Biochemist: The target is a bacterial DUF2693 domain-containing protein.

Target sequence: MKQKKRPASQTEAMKLRWKKRIVFEKGYTEMCAEWMAERLEALTDHLQYGHAAIAYQKQNGDFKLVKATLIYYEAEFHKKYDPTQIEGAVVYWNVDEQRWTTFQMENFMEWRPIV

Starting minibinder sequence: DEELEEKLKEEILELLEEMAEEIADSDEERKKLKRLLKSIKKAKDDSNELIVIGVMFRWKALEAGGSEKLEEMIEKMTDLLEALYKQVKKRNAQ

Structural biologist: The structures and binding effects here, however plausible, are computed rather than measured.

Biochemist: What happens with E49I in the binder?

Structural biologist: Predicted affinity falls. Binder E49, on helix 3, rests against target Y28 and C32 and hydrogen-bonds to T29, including its backbone. Isoleucine cannot make those bonds, which may be why the variant has no reliable placement. The starting design remains the template, the best so far and the basis for the next change.

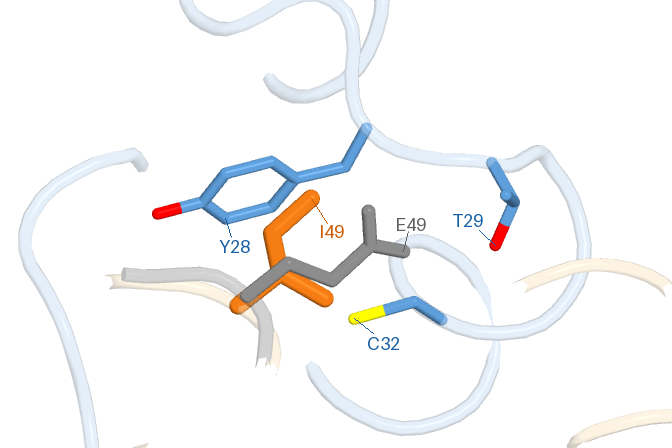
E49I overlaid on the template's pose, with the old side chain gray, the new one orange, and target Y28, T29 and C32 blue. Only one of the repeated predictions is pictured each time, with dashes for its possible hydrogen bonds; a bond that most other predictions lack is treated as absent in the text.

Biochemist: And Y85N, on helix 4?

Structural biologist: Predicted affinity rises sharply. The tyrosine lies against target F63. Asparagine keeps that contact and hydrogen-bonds to target Q57 and the G61 backbone, while binder K89 now reaches G61. A compact amide seems to suit these polar groups better than a bulky ring. This becomes the template.

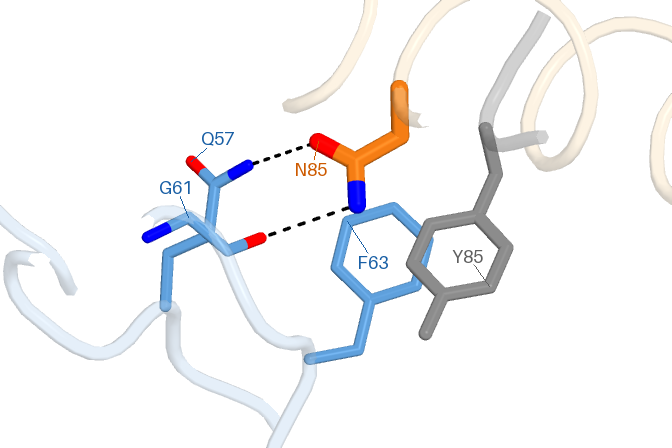
Y85N with target Q57, G61 and F63.

Biochemist: What does I40V do on helix 2?

Structural biologist: It is predicted to be advantageous, and joins the template. Both side chains only graze target T29, so the contacts don't explain the gain.

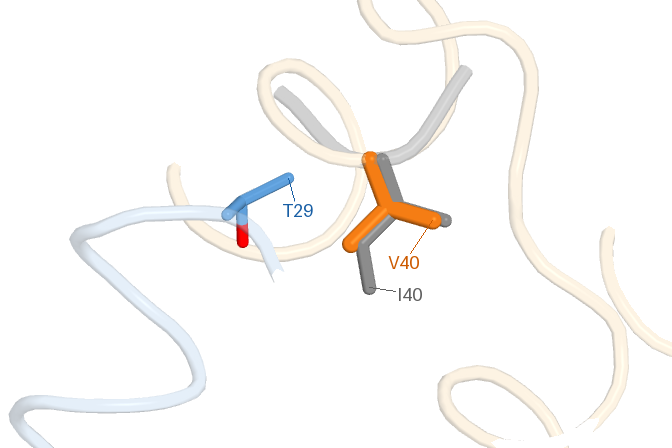
I40V beside target T29.

Biochemist: How about E49L together with N85F?

Structural biologist: Predicted affinity falls steeply, and the binder's placement becomes uncertain. Leucine cannot reproduce the glutamate's hydrogen bonds to target T29, nor phenylalanine the asparagine's to target Q57 and G61. Either loss could matter, and this step cannot separate them. Neither change is kept.

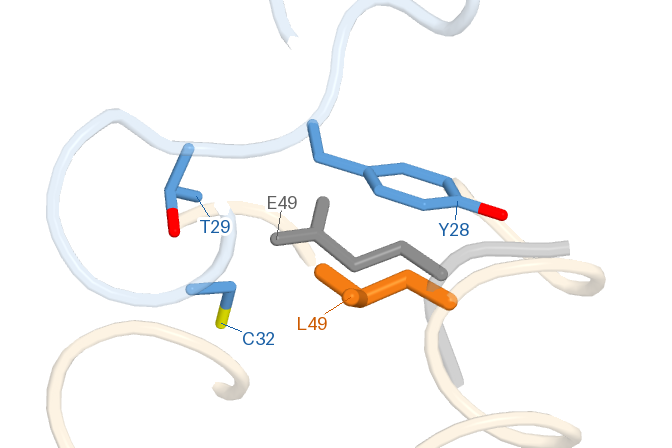
E49L with target Y28, T29 and C32.

Biochemist: What about V40M?

Structural biologist: It is predicted to be very damaging, so valine stays. Methionine also just brushes target T29, and binder E63 gains a contact with target R112, neither of which accounts for the drop. Since valine ranks above both isoleucine and methionine, this position may simply favor a small side chain.

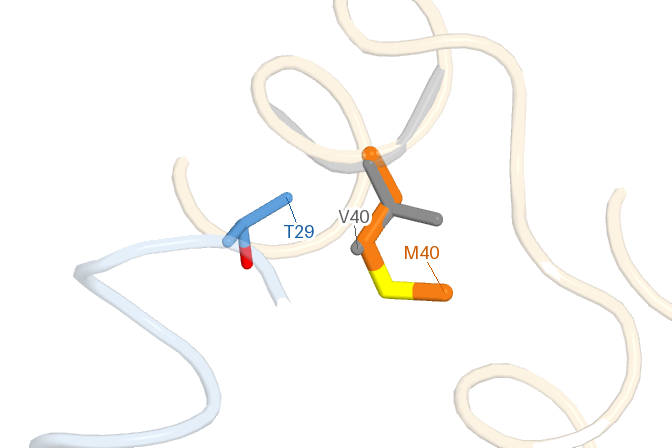
V40M beside target T29.

Biochemist: And R35V, on the same helix?

Structural biologist: Predicted affinity falls, and the template keeps arginine. Both residues touch target M31. Arginine's long, flexible stem may cover that methionine better, and valine's branching near the backbone is generally less comfortable in a helix.

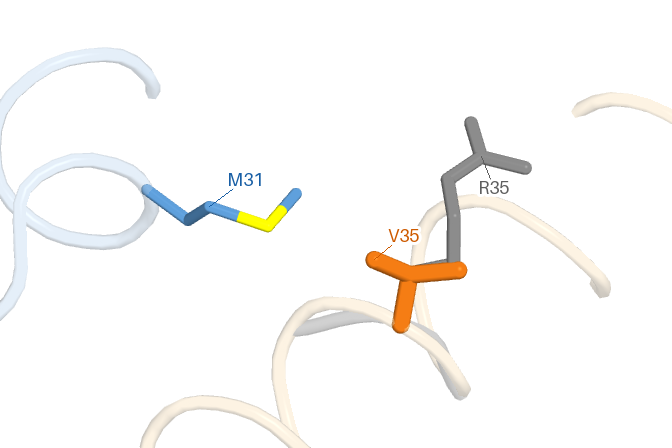
R35V with target M31.

Biochemist: How does E49Q fare?

Structural biologist: That change is predicted to be damaging. Glutamine retains the hydrogen bonds to target T29 and the contacts with Y28 and C32, and binder S39 gains a hydrogen bond to T29. However, the glutamate's packing against T29 is gone, as is its charge. A carboxylate may be the better hydrogen-bond acceptor here. Glutamate stays.

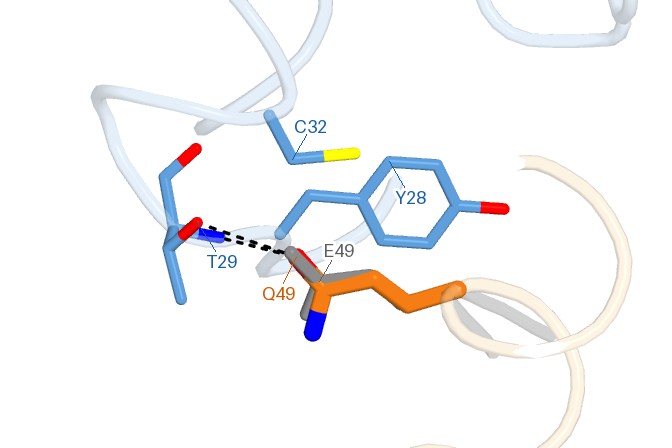
E49Q with target Y28, T29 and C32.

Biochemist: The next step pairs L36A with I53M. What follows?

Structural biologist: A large fall in predicted affinity, with no dependable model of the complex. In the template, L36 on helix 2 nestles among target M31, C32 and W35, while I53 on helix 3 also meets C32. Alanine could leave a gap in this hydrophobic patch, and methionine could fit it poorly, but the blame can't be assigned. Both are dropped.

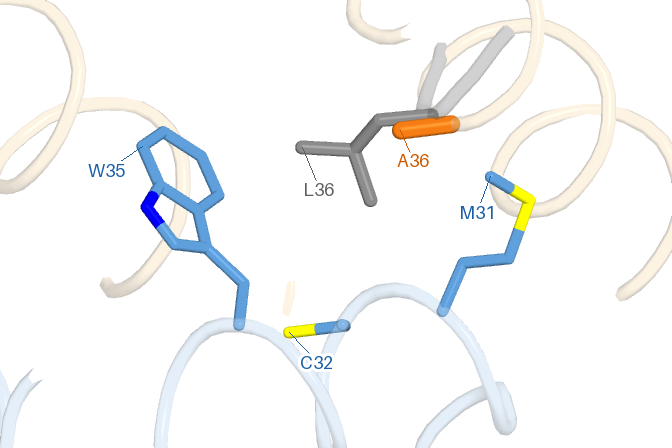
L36A with target M31, C32 and W35.

Biochemist: And L36M with E49D?

Structural biologist: The pair is predicted to be severely damaging, and the binder cannot be placed reliably. Methionine stays hydrophobic but presents a different shape to target M31, C32 and W35. Aspartate keeps the charge but may fall short of target T29. Preserving chemical class appears insufficient at one or both positions, and the template stands.

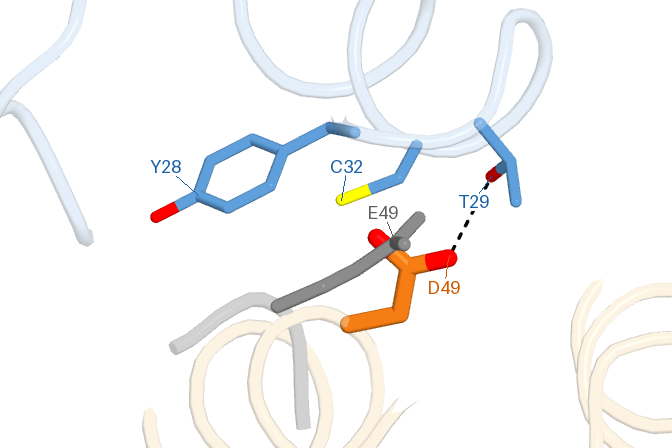
E49D with target Y28, T29 and C32.

Biochemist: What comes of L33M plus K86E?

Structural biologist: Predicted affinity rises, and both changes enter the template. On helix 2, methionine leans on target W35 as leucine does. Binder K32 gains a contact with that ring, while binder F57 loses its own. Position 86, on helix 4, has no persistent target contact with either residue. Repacking around W35 or the altered charge could help, but neither change is tested alone.

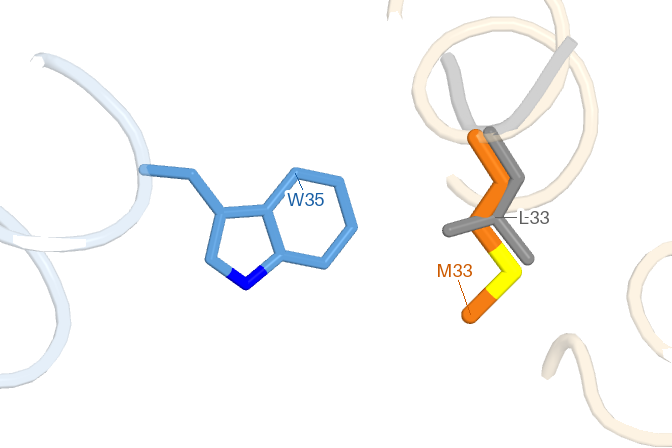
L33M with target W35.

Biochemist: What about V55Y, on helix 3?

Structural biologist: Predicted affinity falls a long way. Valine touches target M109, and tyrosine reaches F63 as well. But binder I51 loses its contact with F63, and binder N85 loses its hydrogen bonds to target Q57 and G61. The ring seems to win its extra contact by displacing useful neighbors. Valine stays.

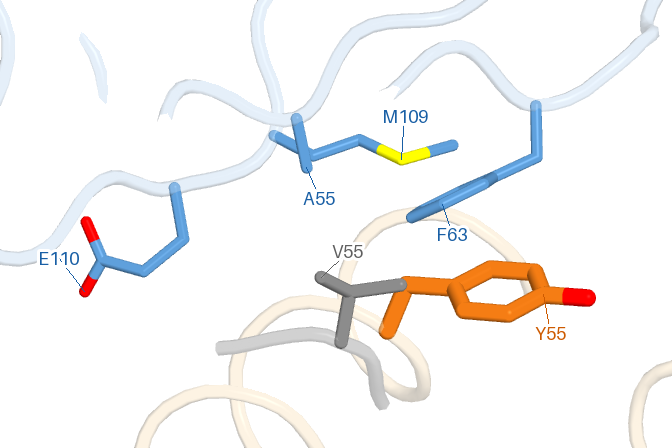
V55Y with target A55, F63, M109 and E110.

Biochemist: And E49L by itself?

Structural biologist: It is predicted to be highly damaging, and is discarded. No convincing bound arrangement emerges, probably because leucine cannot hydrogen-bond to target T29. So this change suffices for a large loss, though that doesn't show its earlier partner, N85F, to be harmless.

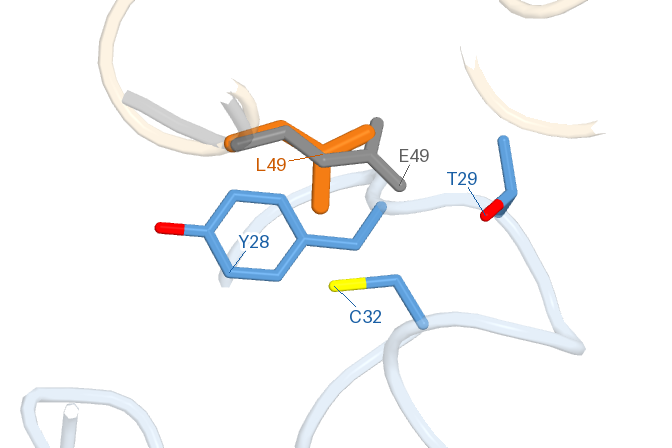
E49L overlaid on the template's pose, with target Y28, T29 and C32.

Biochemist: How does R35M compare with the template?

Structural biologist: It is predicted to be tolerated, with no clear gain, so arginine remains. Methionine keeps the contact with target M31, although binder K32 slips off target W35. Taken with the valine result, this suggests that a long, flexible side chain matters more here than a positive charge.

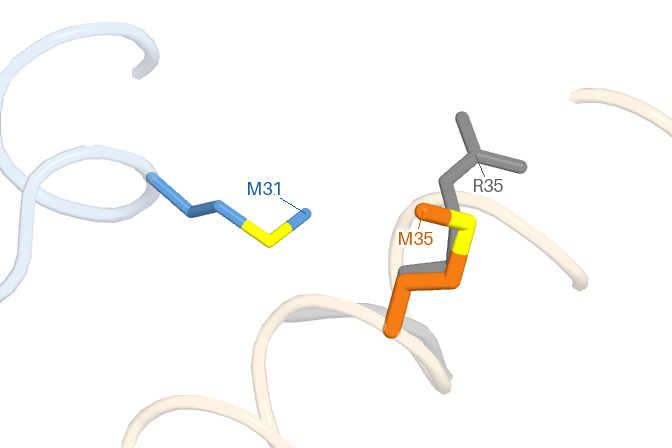
R35M with target M31.

Biochemist: What happens with N85Y?

Structural biologist: Predicted affinity falls sharply. The restored tyrosine touches target F63 and hydrogen-bonds to the G61 backbone, but the bond to Q57 disappears. Binder K89 also loses its contact with target G61 and its salt bridge to D62. Asparagine is retained, and its small size may be what lets helix 4 settle against this part of the target.

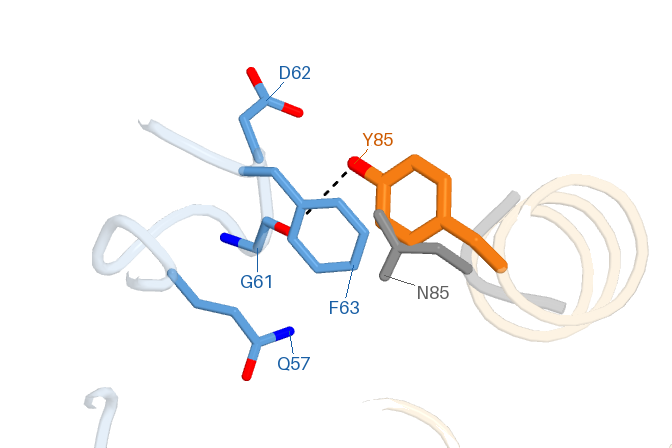
N85Y with target Q57, G61, D62 and F63.

Biochemist: And M56I, on helix 3?

Structural biologist: Predicted affinity is essentially unchanged. Methionine spans target W35, M36 and E110, whereas isoleucine meets only W35. Meanwhile, binder W59 gains a backbone hydrogen bond to target R112, which might offset the lost packing. The template keeps methionine.

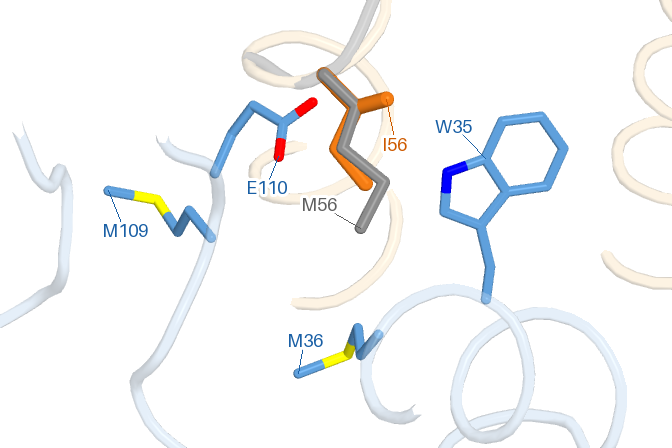
M56I with target W35, M36, M109 and E110.

Biochemist: What does V55I do?

Structural biologist: It is predicted to be damaging, and is not kept. Both residues touch target M109, so the contacts give no obvious cause. With isoleucine worse than valine and tyrosine much worse, I would infer that room is limited here.

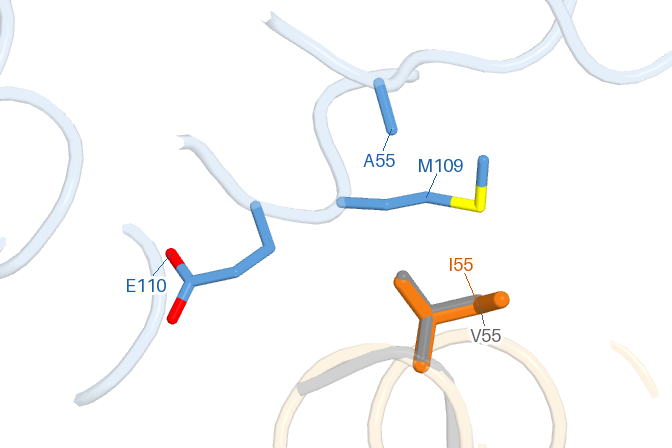
V55I with target A55, M109 and E110.

Biochemist: How about E49K together with W59L?

Structural biologist: Predicted affinity falls heavily, leaving no trustworthy placement. Lysine reverses the charge facing target T29. Binder W59, on helix 3, spreads across target A53, A55, L65, E110, W111 and R112, a strand surface that leucine is probably too small to cover. Other changes at position 49 are predicted to be damaging alone, so the cost of W59L is unknown. Neither change is adopted.

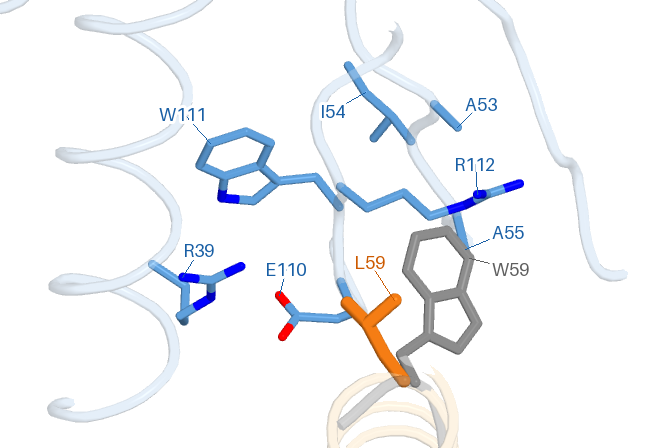
W59L overlaid on the template's pose, with target residues including A53, A55, E110, W111 and R112.

Biochemist: And S39T with E63K?

Structural biologist: Together they are predicted to be damaging, so the template holds. On helix 2, serine touches target M31, and threonine adds T29. On helix 3, glutamate skims target R112, while lysine makes no lasting contact. A positive charge near that arginine could be unfavorable, or threonine could suit the helix poorly; this step doesn't distinguish them.

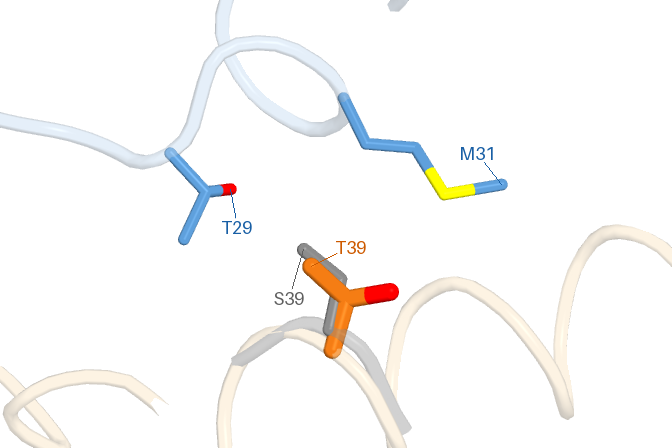
S39T with target T29 and M31.

Biochemist: Which design ranks best overall?

Structural biologist: The template carrying L33M, I40V, Y85N and K86E. Its predicted affinity is far above the starting design's, and its interface is modelled with confidence.

Its sequence: DEELEEKLKEEILELLEEMAEEIADSDEERKKMKRLLKSVKKAKDDSNELIVIGVMFRWKALEAGGSEKLEEMIEKMTDLLEALNEQVKKRNAQ

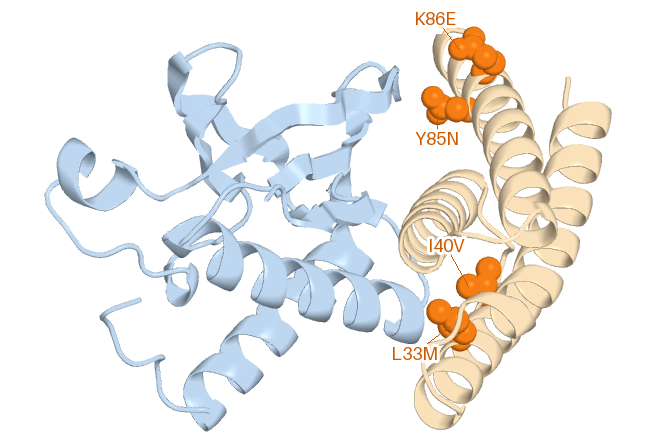
The whole final complex, with the target pale blue, the binder pale orange, and side chains that differ from the start as orange spheres.

Biochemist: So what does this target want from a binder?

Structural biologist: The predictions favor a hydrophobic core of contacts flanked by well-fitted polar groups. They prefer glutamate at binder position 49, hydrogen-bonded to target T29, and asparagine at 85, bonded to target Q57 and the G61 backbone, with binder K89 pairing with target D62.

In the modelled core, binder M33, L36, I53 and M56 cover the target helix around M31, C32 and W35. Binder I51, V52 and V55 meet the patch around target F63 and M109, and binder W59 lies across the strands. Several of these are never changed alone, so their roles rest mainly on the modelled contacts. Valine is favored at binder positions 40 and 55, a long arginine or methionine at 35, and either methionine or isoleucine at 56.

The predictions argue against hydrophobic residues or even glutamine at 49, tyrosine at 85, valine at 35, and extra bulk at 40 or 55, where even a newly gained contact can come at the expense of its neighbors.